The starting design is an antibody Fv that sits across a glycine-rich loop and a neighbouring helical patch of its target, a bacterial cysteine-rich CPCC domain-containing protein.

Target: MMKKGEYLCPCCMNYSLSTEREYEVCSICGWEDDPVQFDDPDFYGGANQMSLNDARKCFEKYTNINCKKIKA

Starting design: VH: EVQLVESGGGLVQPGRSLRLSCTASGFTFSDYNMSWVRQAPGKGLEWVAEIRNLILNYHTEYAESVKGRFTISRDDSKSIVYLQMNSLRTEDTALYYCTRVSNLKRKRGGQKTLAMDVWGKGTTVTVSS VL: DIQMTQSPSSVSASVGDRVTITCRASQSIYYILNWYQQKPGKAPKLLIYAASSLQSGVPSRFSGSGSGTDFTLTISSLQPEDFASYFCQQALKPPWTFGGGTKVEME

Folding the sequences together gives this model.
């Protein structure tokens, strides 16, 4: 999803990405945009230390130390 | 030296219980997901259970064939993973391997996958009348 | 559940032969496919991960390819130590299913 030439980060829902599906790291939440984790949001392998669904829960409920470990 | 050593196997009657242990050494145990894989005599590999690390809230998953009967657990302070096996059946007869699960990076790009990169030698469970 | 169909179940080959083993997933698993080697009486060891990446210490005669549903393990020139069983495994979602295995044996 794109707005004014920026793409939505699937974890934190901010328009913080310049590309889509290219392993770009969101400058706000630290999520790396792994297309497999986007397509299969419960996949906990891949670029990040947790699944996209886990990262979304962590970001929404707790903006603390635990959420800083999203990227492996 | 990275090492996994399983113990606790043996011969038991159907309906009985066993607890397997796997002692890890040579790596930071608490960083890794762990699993159990079994191999019946002359057969292929069957994944049994996994337990994830603290970052993933120690989440557990089980093969359908063992759900409700087996419980995987871990003690990070001792670097041990356990498999409690209740209500054992003859079809549970197998060599049980402990495995370390790593999130490995492909040689090119940022892609990673989960793989069982360390295996123990296994412990034999025989369920027979 | 994701079923993994591996073929052939066995192959007879001689040292120096090119050996090809295939693995098919019942749904797309992208690149998330591992290969394990198991010698008689030994534990499996990781050979290839993420379809095509060789694990440390694995000789370059081993290669993997494929994505989506169809994957191949190739041994370009079979050596005596390569007579073993080979298993593919998907690592996308539980249950972590293995293929049925391929036994590579001396002709």
């Amino acid at each position: 999803m794109m707005k004014k030439g920026e793409y939505l980060c699937p974890c934190c829902m901010n328009y913080s990405l310049s590309t889509e599906r290219e392993y770009e790291v969101c400058s706000i939440c630290g999520w790396e945009d792994d297309p497999v984790q986007f397509d299969d949001p419960d996949f906990y392998g891949g670029a990040n230390q947790m699944s996209l669904n886990d990262a979304r829960k962590c970001f929404e409920k707790y903006t603390n130390i635990n959420c800083k470990k999203i990227k492996a | 030296e990275v090492q996994l050593v399983e113990s606790g196997g043996g011969l038991v009657q159907p309906g009985r219980s066993l607890r397997l242990s796997c002692t890890a050494s040579g790596f930071t145990f608490s960083d890794y997901n762990m699993s159990w894989v079994r191999q019946a005599p002359g057969k292929g590999l069957e994944w049994v259970a996994e337990i994830r690390n603290l970052i993933l809230n120690y989440h557990t998953e089980y093969a359908e064939s063992v759900k409700g009967r087996f419980t995987i657990s871990r003690d990070d302070s001792k670097s041990i993973v356990y498999l409690q096996m209740n209500s054992l059946r003859t079809e549970d007869t197998a060599l049980y391997y402990c495995t370390r699960v790593s999130n490995l990076k492909r040689k090119r790009g940022g892609q990673k996958t989960l793989a069982m990169d360390v295996w123990g030698k296994g412990t034999t469970v025989t369920v027979s009348s | 559940d994701i079923q993994m169909t591996q073929s052939p179940s066995s192959v007879s080959a001689s040292v120096g032969d090119r050996v090809t083993i295939t693995c098919r997933a019942s749904q797309s698993i992208y690149y998330i496919l591992n290969w394990y080697q198991q010698k008689p009486g030994k534990a499996p060891k990781l050979l290839i991960y993420a379809a095509s990446s060789l694990q440390s210490g694995v000789p370059s005669r081993f290669s993997g390819s494929g994505s989506g549903t169809d994957f191949t393990l190739t041994i370009s020139s079979l050596q005596p130590e390569d007579f073993a069983s080979y298993f593919c495994q998907q690592a996308l979602k539980p249950p972590w299913t293995f293929g049925g295995g391929t036994k590579v044996e001396m002709e």

All structures here are modelled, and each effect on binding is a computed judgement of the interface, not a measurement. Numbering is sequential along each chain, and binder residues carry the prefix VH or VL.

Target Y44 lies among VH R52, VH L56, VH L114 and VL W96 and forms a hydrogen bond with VH E50. CDR-H3 follows target G45 and G46 and reaches Y23 on a strand. The light chain covers target V36, D40 and F43.

VH N103L, in CDR-H3, ranks worse than the starting design. The asparagine rests against target G45 and hydrogen-bonds to the backbone of G46, whereas the leucine design has no reliable placement on the target. Leucine is similar in size but cannot make that bond, which is a likely reason.

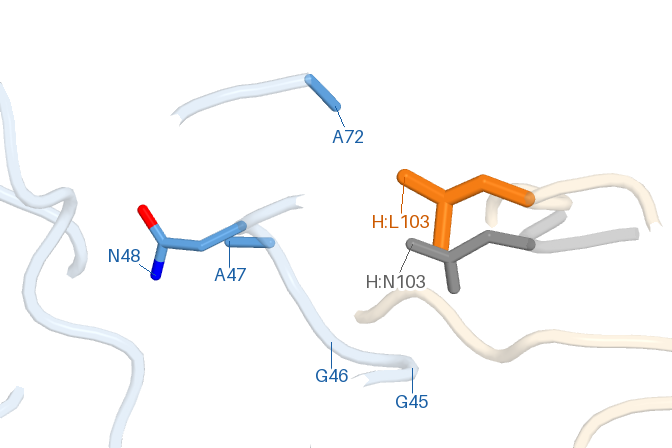
VH N103L beside target G45, G46, A47 and N48, with the old side chain gray, the new one orange and target residues blue. Dashes in these pictures mark polar contacts in a single prediction; only those that persist from model to model count as bonds in the text.

VH N103R is predicted to strengthen binding and becomes the running best. Where asparagine bonds to target G46 alone, arginine bonds to the backbone of Y44, G46 and N48 and lies against Q49. Its length and spread of hydrogen-bond donors probably suit the exposed carbonyls of this loop. Nearby, VH R52 gains a hydrogen bond to target Y44, VH T113 pairs backbones with G45 and VH K112 meets A47, while VL L92 loses touch with D40.

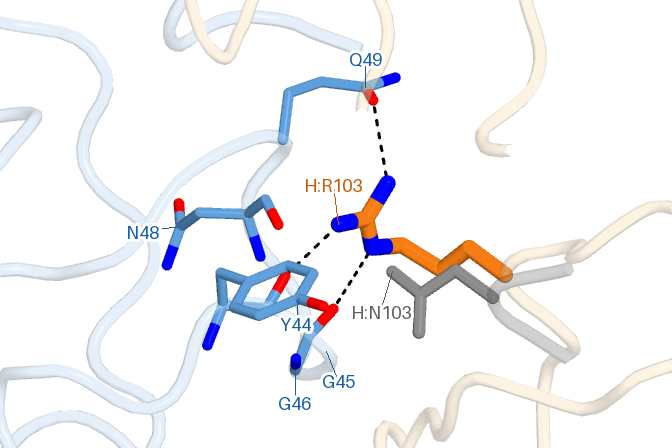
VH N103R with target Y44, G45, G46, N48 and Q49.

With VH I55Y, in CDR-H2, the ranking is about the same, so isoleucine stays. Both side chains lean on target Q49, and the tyrosine's ring and hydroxyl find no additional partner.

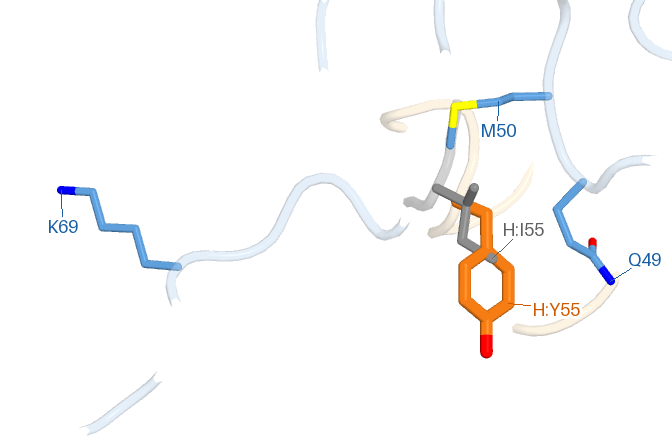
VH I55Y near target Q49, M50 and K69.

VH Q111W, in CDR-H3, underperforms the running best in silico and is dropped. Tryptophan lies against target Y23 as glutamine does, and VL Y30 picks up a contact with target D39. These contacts do not explain the decline.

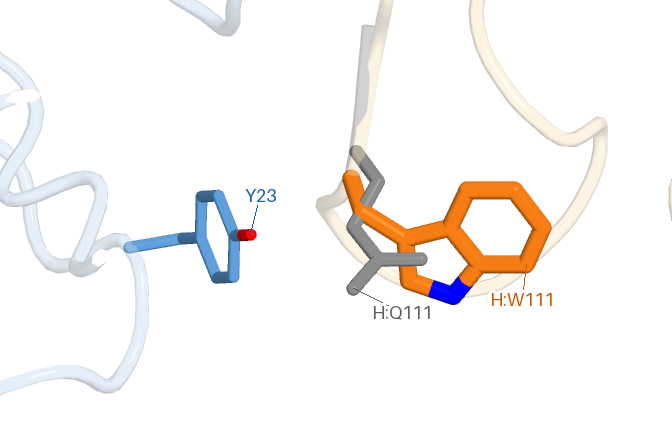
VH Q111W next to target Y23.

The calculation strongly disfavors VH R103D/T113H. In the running best, both CDR-H3 positions hydrogen-bond to the backbone of the target loop, but this design cannot be placed with confidence. Aspartate has no side-chain donor to offer carbonyls, which could account for the result. VH T113 bonds through its own backbone, which histidine could do in principle, but the two effects are not separated.

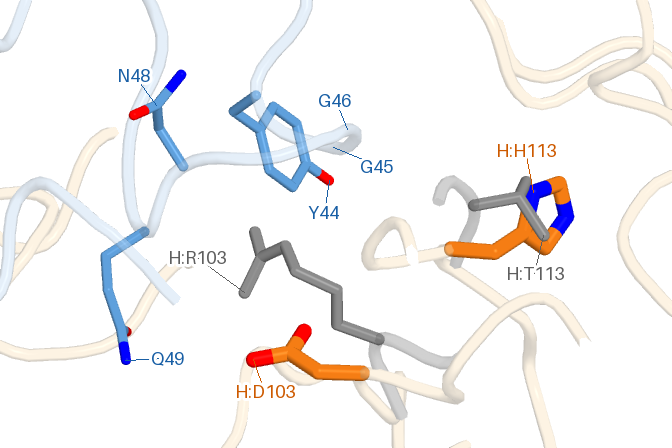
VH R103D/T113H with target Y44, G45, G46, N48 and Q49.

VH L56I/VL Y30F ranks far worse than the running best. Before the changes, VH L56 in CDR-H2 touches target Y44 and M50, while VL Y30 in CDR-L1 covers V36 and D40 and hydrogen-bonds to the latter. Afterwards the binding mode is uncertain. Both changes look conservative, yet one moves a branch point toward the backbone and the other removes a hydroxyl, and either could be responsible.

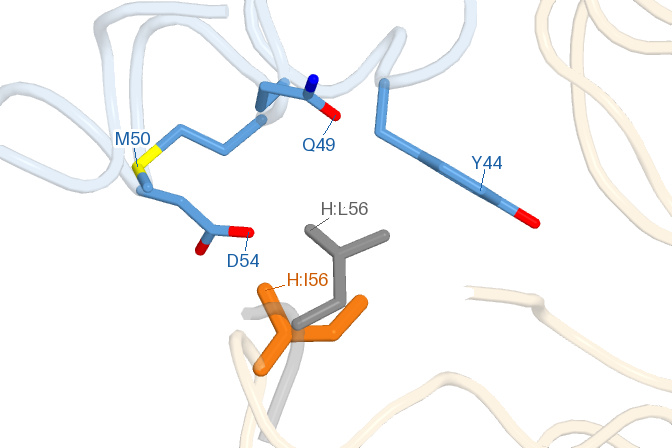
VH L56I, with the variant laid onto the earlier design's pose, beside target Y44, Q49, M50 and D54.

VH L114W, in CDR-H3, is predicted to weaken binding greatly, and leucine stays. It fits against target Y44 and G45 at the centre of the interface, and with tryptophan no dependable arrangement of the complex emerges. The indole is probably too large for this space.

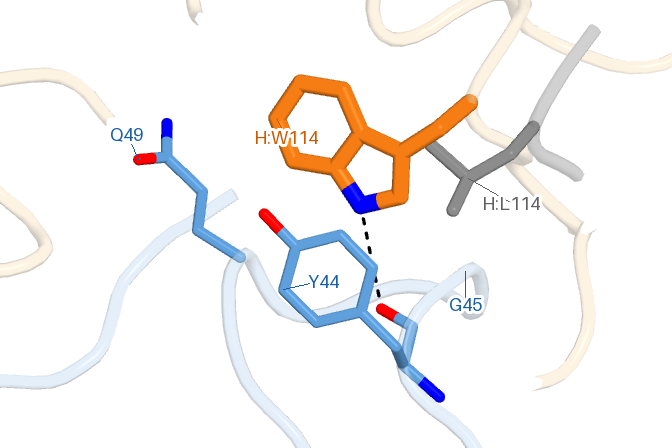
VH L114W with target Y44, G45 and Q49.

VH E50I, in CDR-H2, is disfavored by the calculation. Glutamate hydrogen-bonds to target Y44, whereas isoleucine makes no lasting contact. The bonds from VH R103 to target Y44 and from VH T113 to G45 also go, and target Q49 trades VH I55 for VH N53 and VH L56. This suggests that the carboxylate, a good acceptor for a tyrosine hydroxyl, helps position the whole loop.

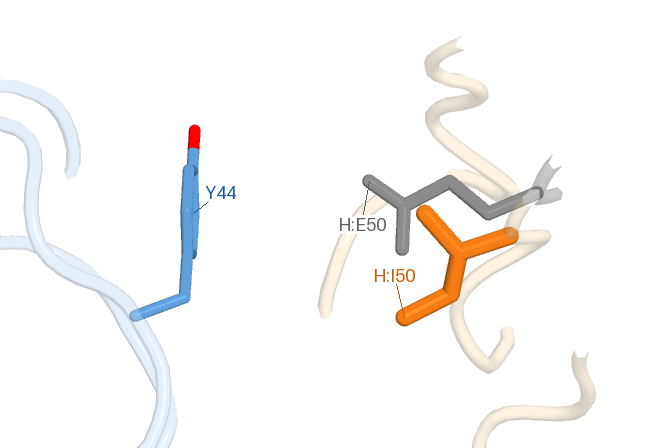
VH E50I next to target Y44.

The design with VH R52V/R103T falls far below the running best in silico. It removes the CDR-H2 arginine that rests on and hydrogen-bonds to target Y44, together with the CDR-H3 arginine that spans the loop backbone, and it yields no trustworthy pose. Short, branched side chains probably cannot cover the same distances, though each change's share is unknown.

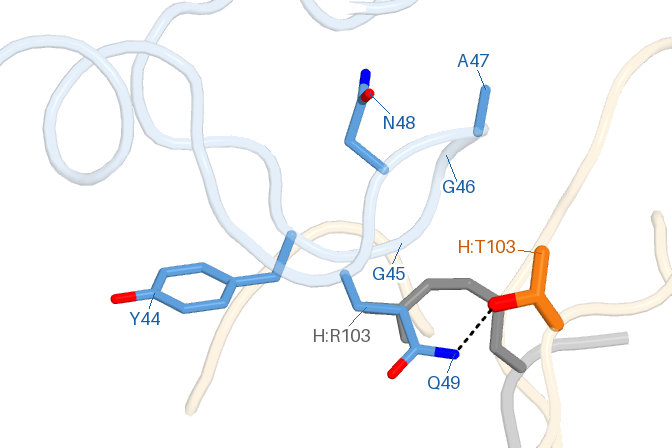
VH R103T along target Y44 through Q49.

For VH R103Q/L114F, predicted binding is much weaker, and neither change is kept. The arginine's backbone bonds and the leucine's fit against target Y44 and G45 give way to a complex of uncertain geometry. Glutamine has less reach than arginine and phenylalanine is bulkier than leucine, so both could disturb how CDR-H3 meets the loop.

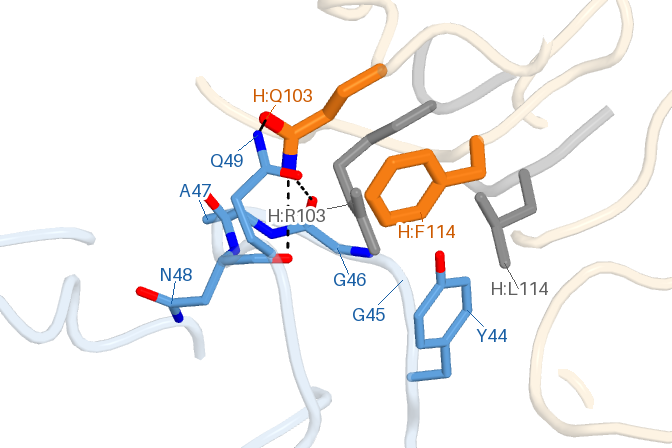
VH R103Q/L114F along target Y44 through Q49.

VH N33V/VL A91I outperforms the running best in silico, and both changes join VH N103R. In CDR-H1, valine settles against target Y44, which asparagine only grazes. In CDR-L3, isoleucine remains as marginal to target F43 as alanine. VH L114 now reaches target F43 and VL L92 regains D40. VH R103 swaps its backbone bond at target Y44 for one at A47, while VH R52 loses its bond to Y44 and VH K112 its contact with A47. Closer nonpolar packing around the target's rings is a plausible reason for the gain, but neither change is tested alone.

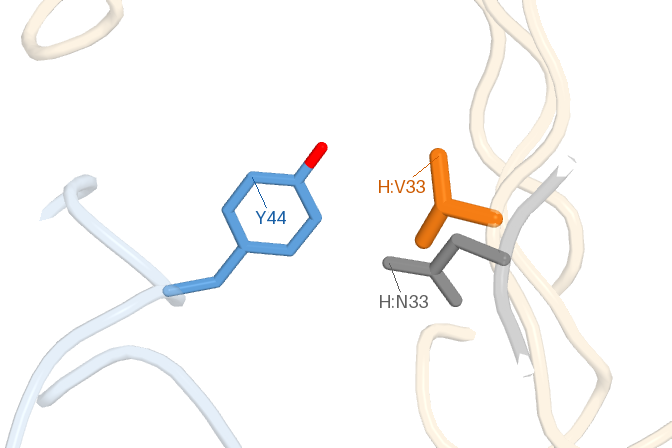
VH N33V next to target Y44.

The calculation favors VH G110K, which is added to the running best. Glycine at this CDR-H3 position has no consistent contact, whereas lysine lies against target Y23. Its long hydrocarbon stem probably gives the ring a surface to rest on. Target E22 is nearby, but no salt bridge is seen.

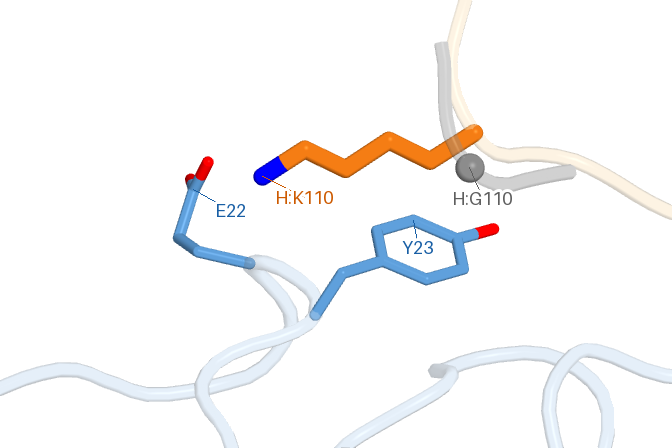
VH G110K with target E22 and Y23.

VL K93R, in CDR-L3, leaves predicted binding essentially unchanged, and lysine is retained. Either residue forms a salt bridge with target D40, so the positive charge seems to matter more than the group that carries it.

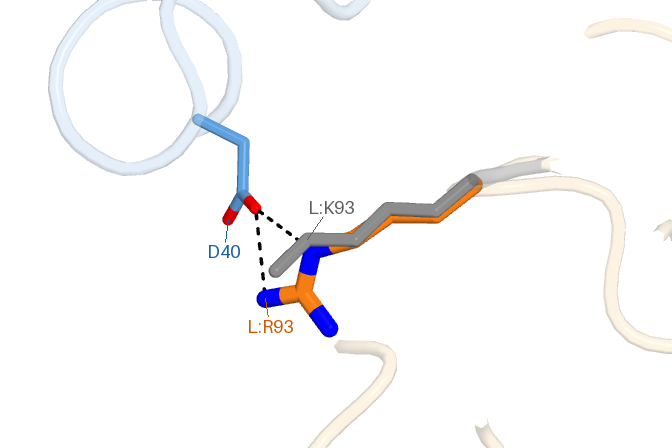
VL K93R next to target D40.

VH K110R ranks about level with the running best and is not adopted. Arginine keeps the contact with target Y23 and adds a hydrogen bond to its backbone, while VH I55 picks up target K69. The additions bring no clear benefit, which fits the idea that the long stem common to lysine and arginine does the useful work.

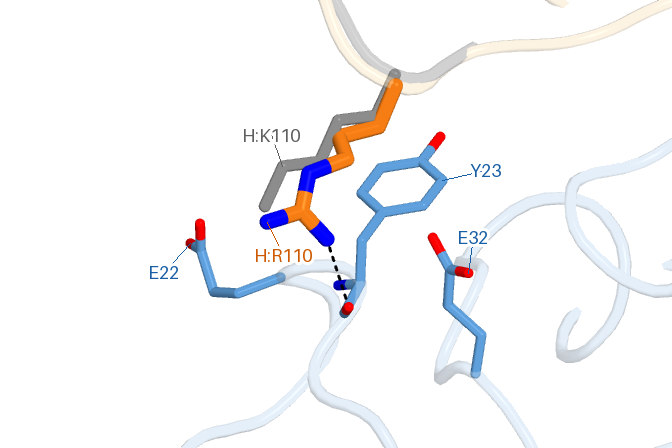
VH K110R with target E22, Y23 and E32.

VL Y30R is heavily disfavored by the calculation. In the running best, this CDR-L1 tyrosine covers target V36, D39 and D40 and hydrogen-bonds to D40. Arginine keeps V36 and forms a salt bridge with D39, but gives up D40 and comes close to the like charge of target R21. Elsewhere, VH R103 loses its bond to target A47 and VH N57 gains one to N64. Repulsion and the loss of the tyrosine's contacts probably outweigh the new salt bridge.

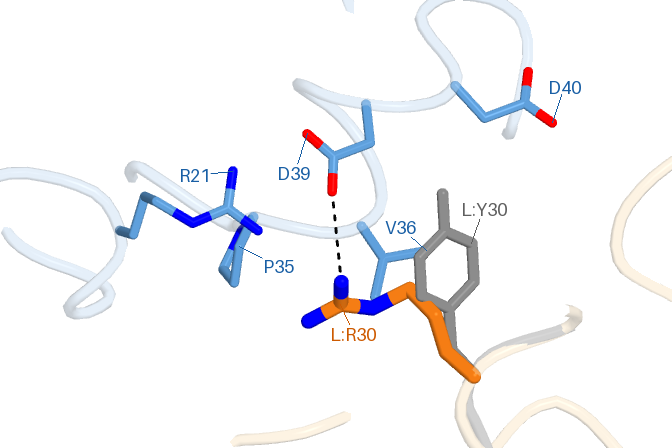
VL Y30R among target R21, P35, V36, D39 and D40.

On its own, VH R103Q ranks worse than the running best. Arginine here touches target G45 and Q49 and bonds to the backbone of G46 and A47. Glutamine still touches G45 and bonds to the backbone of G46 and N48, but no longer meets Q49. As with asparagine, a neutral amide can engage the loop, yet arginine's reach or charge appears to add something.

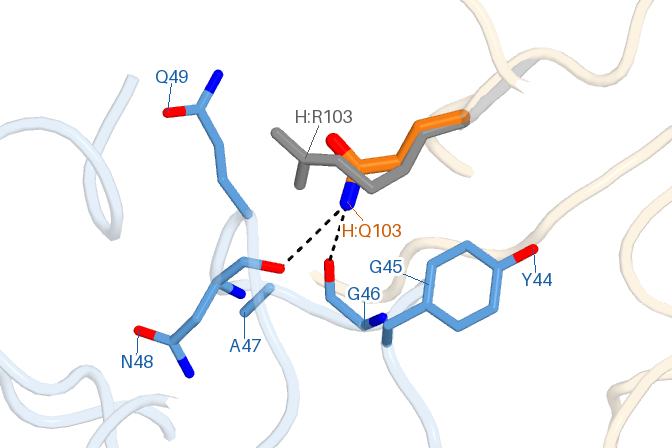
VH R103Q along target Y44 through Q49.

VH V33A/K112H underperforms by a wide margin in silico. Alanine in CDR-H1 still touches target Y44, and histidine in CDR-H3 replaces the lysine's packing against G46 with a bond between backbones. However, VH R103 loses target G45 and G46, and VH L56 loses M50. New backbone bonds from VH R52 to target D42 and from VH R103 to Y44 appear, as does a contact between VH I55 and target I70. The interface seems to shift into a poorer fit, which cannot be assigned to one change.

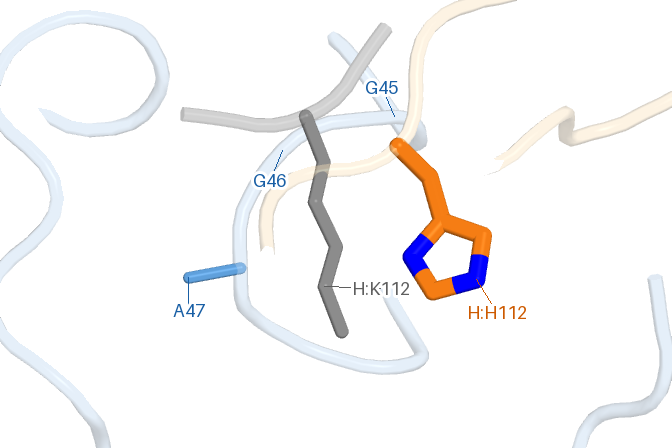
VH K112H with target G45, G46 and A47.

The best design overall carries VH N33V/N103R/G110K and VL A91I. It ranks far better than the starting design, and its interface is predicted with confidence.

Final design: VH: EVQLVESGGGLVQPGRSLRLSCTASGFTFSDYVMSWVRQAPGKGLEWVAEIRNLILNYHTEYAESVKGRFTISRDDSKSIVYLQMNSLRTEDTALYYCTRVSRLKRKRGKQKTLAMDVWGKGTTVTVSS VL: DIQMTQSPSSVSASVGDRVTITCRASQSIYYILNWYQQKPGKAPKLLIYAASSLQSGVPSRFSGSGSGTDFTLTISSLQPEDFASYFCQQILKPPWTFGGGTKVEME

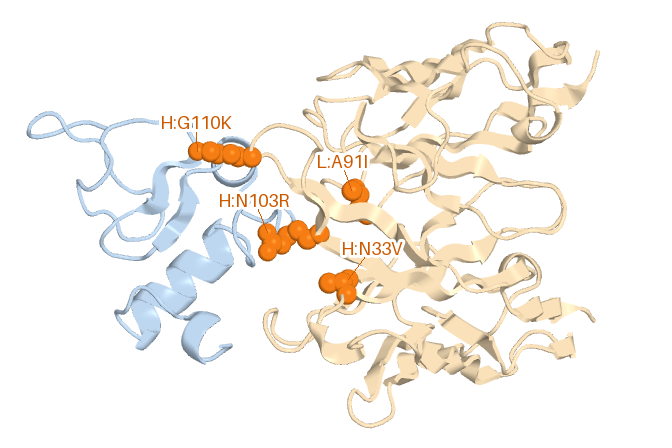
The whole final complex, with the target pale blue, the binder pale orange and side chains that differ from the start as orange spheres.

The predictions favor a binder that surrounds target Y44 and hydrogen-bonds to the loop backbone that follows it. Around the ring, that means nonpolar surface from VH V33, VH L56, VH L114 and VL W96, the long side chain of VH R52, and an acceptor at VH E50. Along the backbone, VH 103 does best with a long, positively charged donor, arginine ranking above both amides, while VH T113 pairs with target G45. At the edges, the calculation favors lysine or arginine at VH 110 against target Y23, accepts either at VL 93 opposite D40, and prefers tyrosine at VL 30 over the patch formed by V36, D39 and D40.

The same predictions argue against nonpolar replacements for the hydrogen-bonding side chains at VH 50 and VH 103, tryptophan at VH 111 or VH 114, and a positive charge at VL 30 near target R21. Pairs of changes that include VH L56I, VH R52V, VH L114F, VH V33A or VH K112H also fare much worse in silico, so these call for caution, although none is assessed alone.